User: Which surface of the target does this antibody Fv cover? The target is the PH domain of human pleckstrin homology domain-containing family A member 1.

Target: AVIKAGYCVKQGAVMKNWKRRYFQLDENTIGYFKSELEKEPLRVIPLKEVHKVQECKQSDIMMRDNLFEIVTTSRTFYVQADSPEEMHSWIKAVSGAIV

Starting Fv: VH: QVQLVQSGAEVKKPGSSVKVSCKASGYTFTGHYMHWVRQAPGQGLEWIGYIRPRTGKTEYNQKFKDKATITADESTNTAYMELSSLRSEDTAVYYCARTHMVGFYWGQGTLVTVSS VL: DIQMTQSPSTLSASVGDRVTITCSASSSVSNLHWYQQKPGKAPKLLIYTIDSLESGVPARFSGSGSGTEFTLTISSLQPDDFATYYCHQTDSLPFTFGQGTKVEVK

Co-folded model of the target and the binder:
Amino acid sequence: AVIKAGYCVKQGAVMKNWKRRYFQLDENTIGYFKSELEKEPLRVIPLKEVHKVQECKQSDIMMRDNLFEIVTTSRTFYVQADSPEEMHSWIKAVSGAIV
Amino acid sequence: QVQLVQSGAEVKKPGSSVKVSCKASGYTFTGHYMHWVRQAPGQGLEWIGYIRPRTGKTEYNQKFKDKATITADESTNTAYMELSSLRSEDTAVYYCARTHMVGFYWGQGTLVTVSS
Amino acid sequence: DIQMTQSPSTLSASVGDRVTITCSASSSVSNLHWYQQKPGKAPKLLIYTIDSLESGVPARFSGSGSGTEFTLTISSLQPDDFATYYCHQTDSLPFTFGQGTKVEVK
């Protein structure tokens, strides 16, 4: 069952460009799609690989507000929410799911 | 719904100053950078600078650093840009713009006309 | 500063035409956006980050490109599409725009 879903913007791994993605959190994974209408996810991350989720300290350097990071075994994902409230809601939801 | 409503058109004499306002609604004002862009008559778009309302931090295009001063007032959800020592070549439409994730959402523009 | 150069400056077209506008950057960019502007109105975001269509924008608009060369395409021009189009880079300060491409009635 979906715990939280919605659009965020994330930094790409290769080009470091910022792309809008539809994020979806369930009890076992967090993943993202090109859009809400897509059936196939672009990425699925098992929550057991997620070490922490926190507000990004580098937001001013990146010139982006509402930036949080998902720290995983393989890499850190930088994700921007639409508002401070939405950012904290994502952090709370993902942090609760990994416990 | 996100709205950026700017103050009305201004007619100013050379040597004076003008302060344009941009009132934001429909989103958390401190959660987004506010940018200013100008468009001289019949010309393209020039980025002037931004403010981060949460901290008051500003950055300016070097071309405008001695011309423009950008501020924000959290209590009224309003950003301001003051243009000093106005000259005729400062005649333009001035836009405020909020980042919409990666691109800009724009106010309606404020025409500032500088003439004697 | 990253200079953005659009071509053509002006383009005459008829309803139904396929319209292509190009944007060249003086150095590589990855955060490139396209705006539409009609006379007396503020610019409107069409496409962000090269190829992502903004919500509410008709599917006939598309973007492509990489590195220093980018394209905005209107697959079948409609009456509402006569306007000026700008590309915009947000990779580095100062943010810069192309000079604009006016699409007008043939």
């Amino acid at each position: 069952a979906v715990i939280k879903a919605g659009y965020c913007v994330k930094q790409g791994a290769v080009m470091k460009n910022w792309k809008r993605r539809y994020f979806q959190l369930d009890e076992n994974t967090i993943g993202y799609f090109k859009s809400e209408l897509e059936k196939e996810p672009l990425r699925v991350i098992p929550l057991k690989e997620v070490h922490k989720v926190q507000e990004c300290k580098q937001s001013d350097i990146m010139m982006r507000d509402n930036l949080f990071e998902i720290v995983t075994t393989s890499r850190t994902f930088y994700v921007q929410a639409d508002s401070p409230e939405e950012m904290h809601s994502w952090i709370k939801a993902v942090s609760g799911a990994i416990v | 719904q996100v709205q950026l409503v700017q103050s009305g058109a201004e007619v100013k004499k050379p040597g004076s100053s003008v302060k344009v306002s941009c009132k934001a609604s429909g989103y958390t004002f401190t959660g987004h950078y506010m940018h200013w862009v100008r468009q001289a008559p019949g010309q393209g778009l020039e980025w002037i600078g931004y403010i981060r309302p949460r901290t008051g931090k500003t950055e300016y295009n070097q071309k405008f650093k001695d011309k423009a001063t950008i501020t924000a007032d959290e209590s009224t959800n309003t950003a301001y840009m003051e243009l000093s020592s106005l000259r005729s070549e400062d005649t333009a439409v001035y836009y405020c713009a909020r980042t919409h994730m990666v691109g800009f959402y724009w106010g309606q523009g404020t025409l500032v006309t500088v003439s004697s | 500063d990253i200079q953005m150069t659009q071509s053509p400056s002006t383009l005459s077209a008829s309803v139904g035409d396929r319209v292509t506008i190009t944007c060249s950057a003086s150095s590589s960019v990855s955060n490139l956006h396209w705006y539409q502007q009609k006379p007396g109105k503020a610019p409107k975001l069409l496409i962000y980050t090269i190829d992502s269509l903004e919500s509410g924008v008709p599917a006939r608009f598309s973007g492509s490109g990489s590195g220093t060369e980018f394209t905005l395409t209107i697959s079948s021009l409609q009456p509402d599409d006569f306007a000026t189009y700008y590309c915009h880079q947000t990779d580095s300060l100062p943010f810069t725009f192309g000079q604009g491409t006016k699409v007008e009635v043939k």

Advisor: It covers several strands, the neighboring loops and a few helical residues, a surface mixing acidic, basic and hydrophobic side chains. Every structure and binding verdict here comes from computation, not from experiment. Numbering is sequential along each chain rather than following an antibody scheme.

User: What does light S30T do in the first round?

Advisor: The modelled interface improves, and this becomes the parent, the design that further substitutions build on. In CDR-L1, serine rests against target N17, while threonine also reaches target M15, plausibly through its extra methyl group. Elsewhere, heavy R54 gains a salt bridge with target D65.

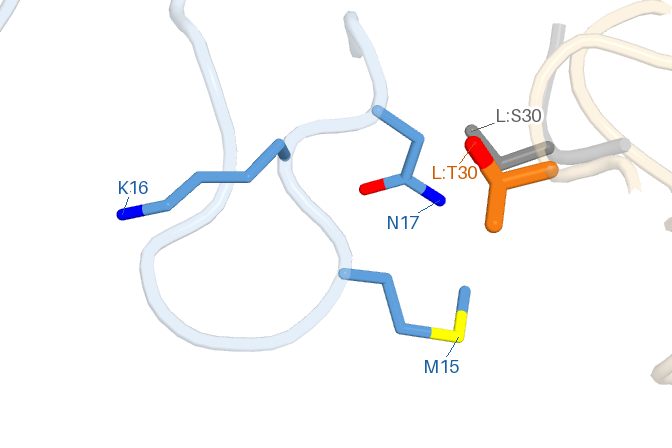
Light S30T beside target M15, K16 and N17, with the old side chain gray, the new one orange and target residues blue. Throughout, dashed lines are the polar contacts of just the one model drawn; the discussion ignores those that don't recur across predictions.

User: What about heavy G31L with heavy Y33K?

Advisor: The pair scores far below the parent and is dropped. In the parent's CDR-H1, the G31 backbone hydrogen-bonds to target N66, while Y33 bonds to target D60 and lies against M63, R64 and D65. The variant cannot be placed reliably, so its contacts are unknown and neither substitution can be singled out.

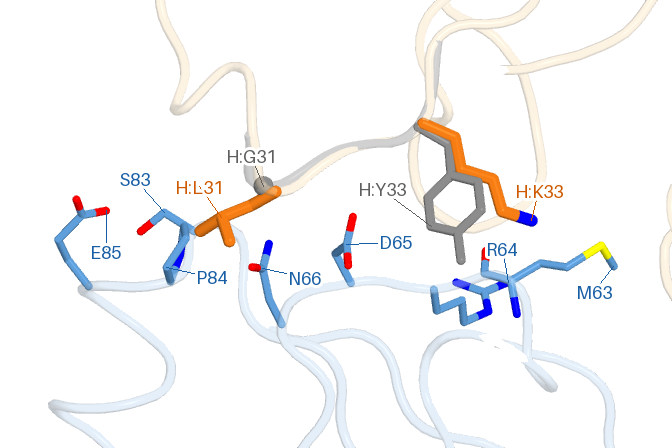
Heavy G31L and Y33K laid onto the parent's pose, near target M63 to N66 and S83 to E85.

User: And light Y48S, S52G and E54Q?

Advisor: This is a poorer predicted binder, so the parent stays. Framework Y48 leans on target R20, and in CDR-L2, S52 hydrogen-bonds to target K19 and E54 pairs with R20's charge. The replacements at most graze R20, which suggests this basic patch prefers aromatic and acidic partners.

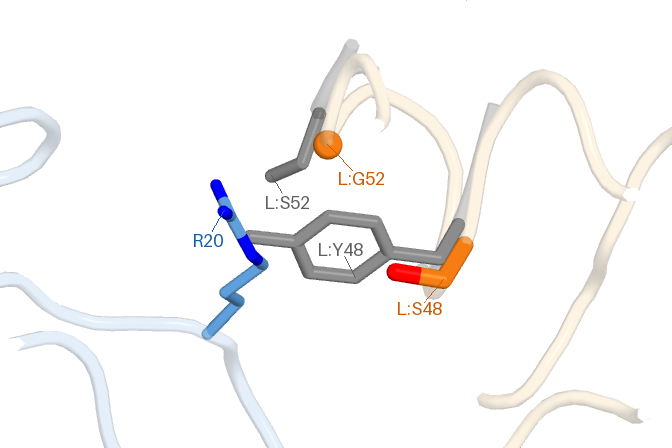
Light Y48S and S52G near target R20, with the parent laid onto the new pose.

User: How do heavy Y33R, light T49Y and light I50V fare?

Advisor: They score above the parent and are carried forward. Heavy R33 keeps tyrosine's contact with target M63 and forms salt bridges with D60 and D65, a natural match for a positive side chain. In CDR-L2, T49 touched target N17, W18 and K19; the larger Y49 covers V9 and W18 and hydrogen-bonds to R64. Light V50 loses isoleucine's faint contact with target M15. This round cannot divide the credit.

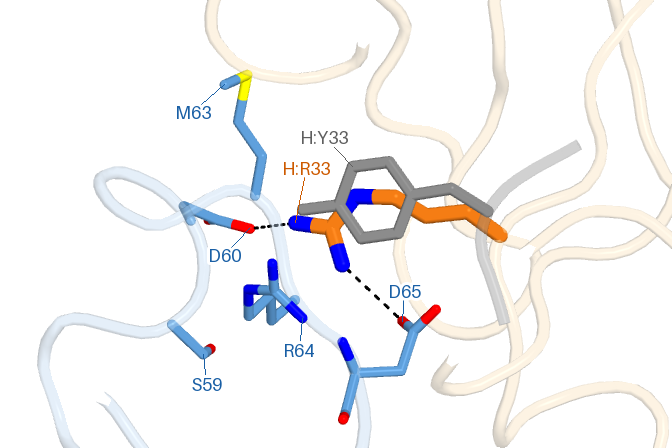
Heavy Y33R among target S59, D60, M63, R64 and D65.

User: What happens with heavy G31F, light Y48I and light Y49W?

Advisor: The modelled interface deteriorates sharply, and the parent stands. No dependable binding arrangement emerges. Both light substitutions remove hydroxyls from residues that hydrogen-bonded to target R20 and R64, and phenylalanine may crowd the approach to target N66.

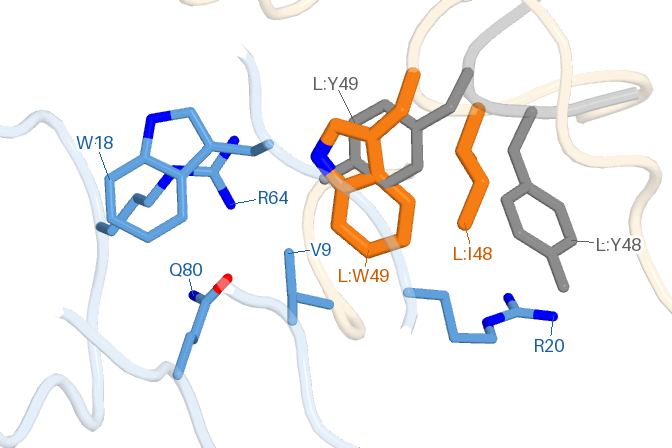
Light Y48I and Y49W with target V9, W18, R20, R64 and Q80.

User: What about heavy R33H alone?

Advisor: It scores below the parent, so arginine stays. Histidine hydrogen-bonds to target D65 but gives up both salt bridges and the M63 contact. Shorter and mostly neutral, it probably cannot span the two aspartates. Heavy K57 also loses its bridge to target D60.

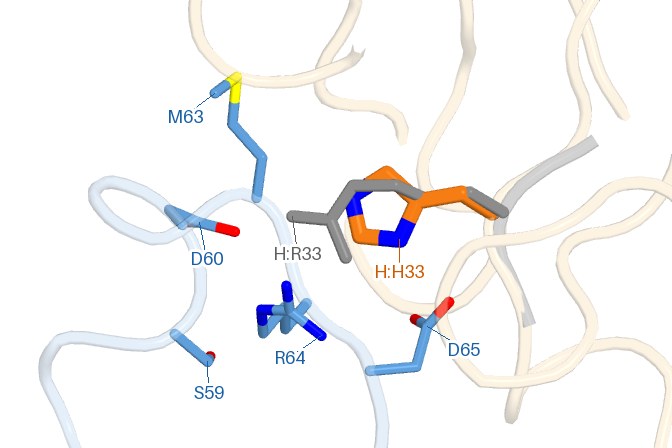
Heavy R33H near target D60, M63 and D65.

User: And heavy H100N with light Y48F?

Advisor: This is a better predicted binder and the new parent. In CDR-H3, histidine only brushed target D82, whereas asparagine hydrogen-bonds to it. Light F48 loses tyrosine's hydrogen bond to target R20 but still lies against it, suggesting that the ring matters more than the hydroxyl.

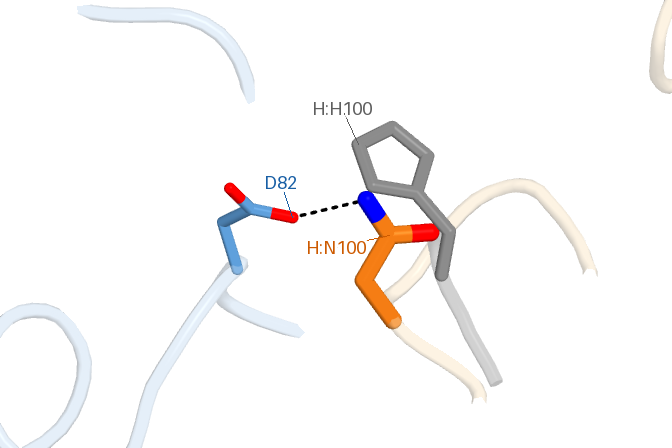
Heavy H100N beside target D82.

User: What does light S52D do?

Advisor: The modelled interface improves, and the substitution is kept. Serine has no consistent contact in this parent, and aspartate only skims target K19 and R20. Direct contacts explain little, though attraction between an acid and this basic patch is a reasonable inference.

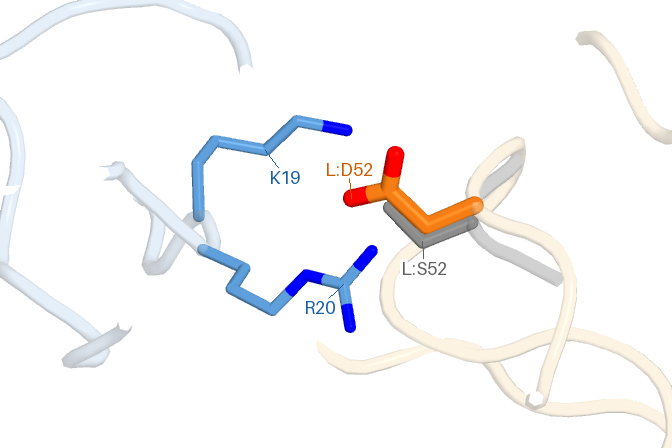
Light S52D near target K19 and R20.

User: How about heavy R33N, light F48H and light Y49R?

Advisor: That set scores far below the parent and is discarded. With no trustworthy placement, only the old contacts offer clues. Asparagine lacks the charge that paired with target D60 and D65, while the light substitutions alter the rings against target R20 and W18, possibly putting a positive charge near K19 and R64.

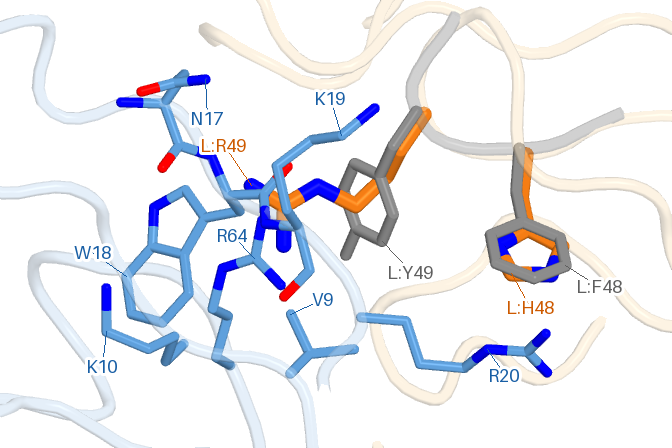
Light F48H and Y49R laid onto the parent's pose, near target V9, W18, K19, R20 and R64.

User: What comes of heavy T99S, heavy F104W and light L93I?

Advisor: Together they make a better predicted binder, which becomes the parent. The contacts do not explain why. In CDR-H3, position 99 grazes target D65 before and after, and position 104 has no lasting target contact with either side chain. In CDR-L3, isoleucine touches target M63 less than leucine did.

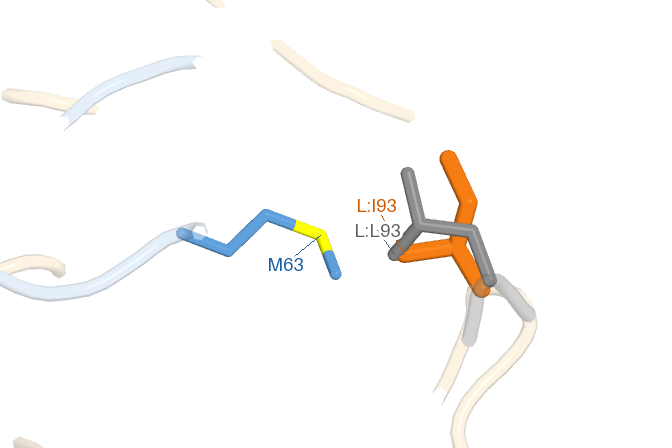
Light L93I beside target M63.

User: And heavy G31A with light D52T?

Advisor: The modelled interface deteriorates greatly, so neither is kept. Alanine presses on target S83 and P84 in place of glycine's backbone bond to N66, and heavy T28 loses its hold on target P84 and E85. Even a methyl group may displace this loop. However, threonine also removes the salt bridge that light D52 makes with target R20 in this parent, so either substitution could contribute.

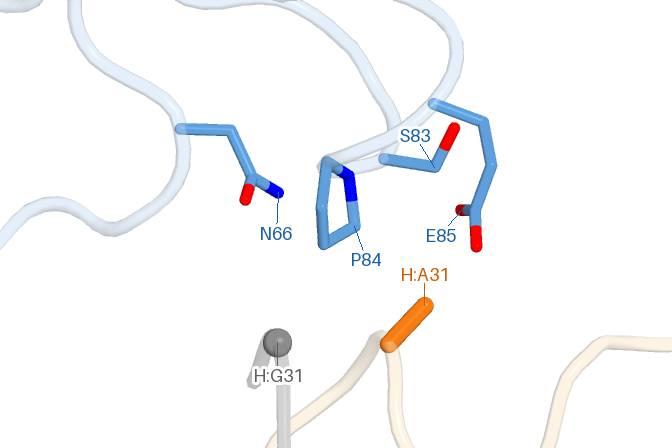
Heavy G31A with target N66, S83, P84 and E85.

User: What about heavy R33Y, heavy M101S and light D52H?

Advisor: The variant scores below the parent and is set aside. Tyrosine still lies against target M63 and D65, but without arginine's salt bridges. In CDR-H3, M101 spreads over target Y7, C8, V9, Q80, A81 and D82; the small serine keeps V9 and Q80 and hydrogen-bonds to D82. Light H52 touches target R20 without pairing charges. Each loss may matter.

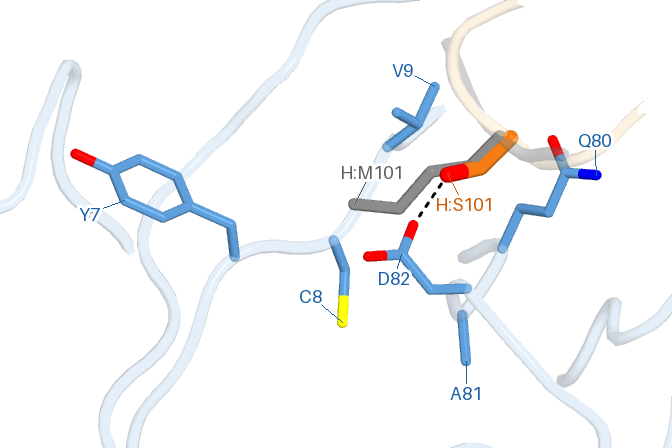
Heavy M101S against target Y7 to V9 and Q80 to D82.

User: How do heavy G31M, light F48Y and light D52N fare?

Advisor: They give a far poorer predicted binder, leaving the parent unchanged. Its position on the target is uncertain. Tyrosine at light 48 was tolerated earlier, so suspicion falls more on added bulk near target N66 and the missing charge opposite target R20.

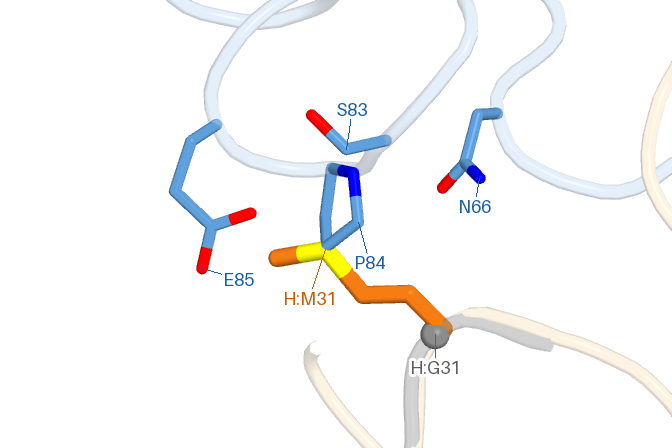
Heavy G31M laid onto the parent's pose, near target N66, S83, P84 and E85.

User: What does heavy R33V do alone?

Advisor: The modelled interface deteriorates, and arginine is retained. Valine preserves the backbone bond and packing with target D65, but loses M63 and both salt bridges. As with histidine, the likely shortfall is reach and charge.

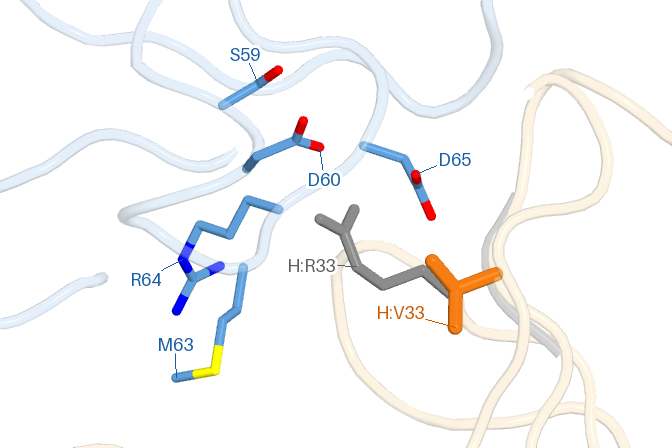
Heavy R33V near target D60, M63 and D65.

User: And heavy R33G, light Y49K and light I93F?

Advisor: This round scores far below the parent, which stays. No credible complex is predicted. Glycine removes the side chain bridging target D60 and D65, lysine replaces the ring on target V9 and W18, and phenylalanine adds bulk where isoleucine skimmed target M63. Their separate effects are unknown.

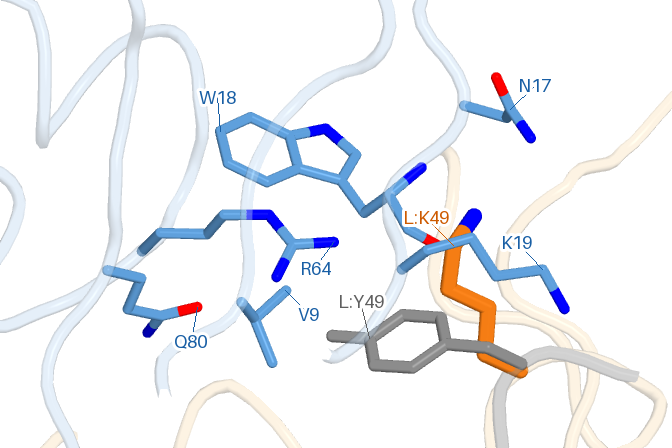
Light Y49K laid onto the parent's pose, near target V9, W18, K19 and R64.

User: Which design comes out best overall?

Advisor: The one from round ten, a far better predicted binder than the start, with a confidently modelled interface. It carries heavy Y33R, T99S, H100N and F104W, and light S30T, Y48F, T49Y, I50V, S52D and L93I.

Final Fv: VH: QVQLVQSGAEVKKPGSSVKVSCKASGYTFTGHRMHWVRQAPGQGLEWIGYIRPRTGKTEYNQKFKDKATITADESTNTAYMELSSLRSEDTAVYYCARSNMVGWYWGQGTLVTVSS VL: DIQMTQSPSTLSASVGDRVTITCSASSSVTNLHWYQQKPGKAPKLLIFYVDDLESGVPARFSGSGSGTEFTLTISSLQPDDFATYYCHQTDSIPFTFGQGTKVEVK

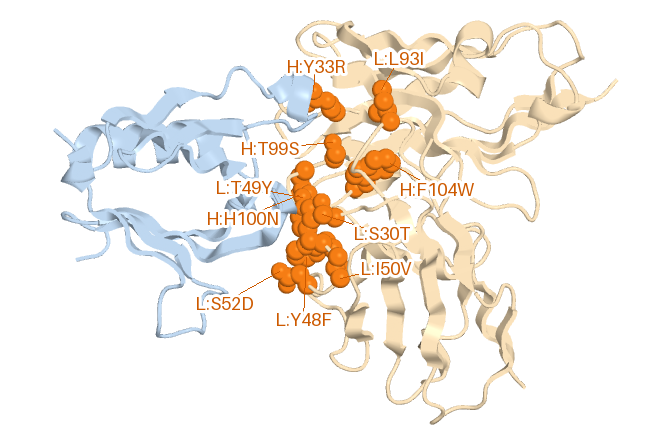
The whole final complex, with the target pale blue, the binder pale orange and side chains that differ from the start as orange spheres.

User: What does this target want from a binder?

Advisor: The predictions favor matching charges on both patches: heavy R33, R52 and K57 around target D60, with R33 also reaching D65, and light D51 and D52 opposite target K19 and R20. On the strands, they favor a long hydrophobic side chain at heavy 101, tyrosine at light 49 over target V9 and W18, and an aromatic ring at light 48. Heavy N100 supplies a hydrogen bond to target D82, and heavy T28 one to E85.

They disfavor shorter, uncharged replacements for heavy R33. They also favor keeping glycine at heavy 31: every variant that replaces it, or light Y49, scores far below its parent, although those substitutions always come with others.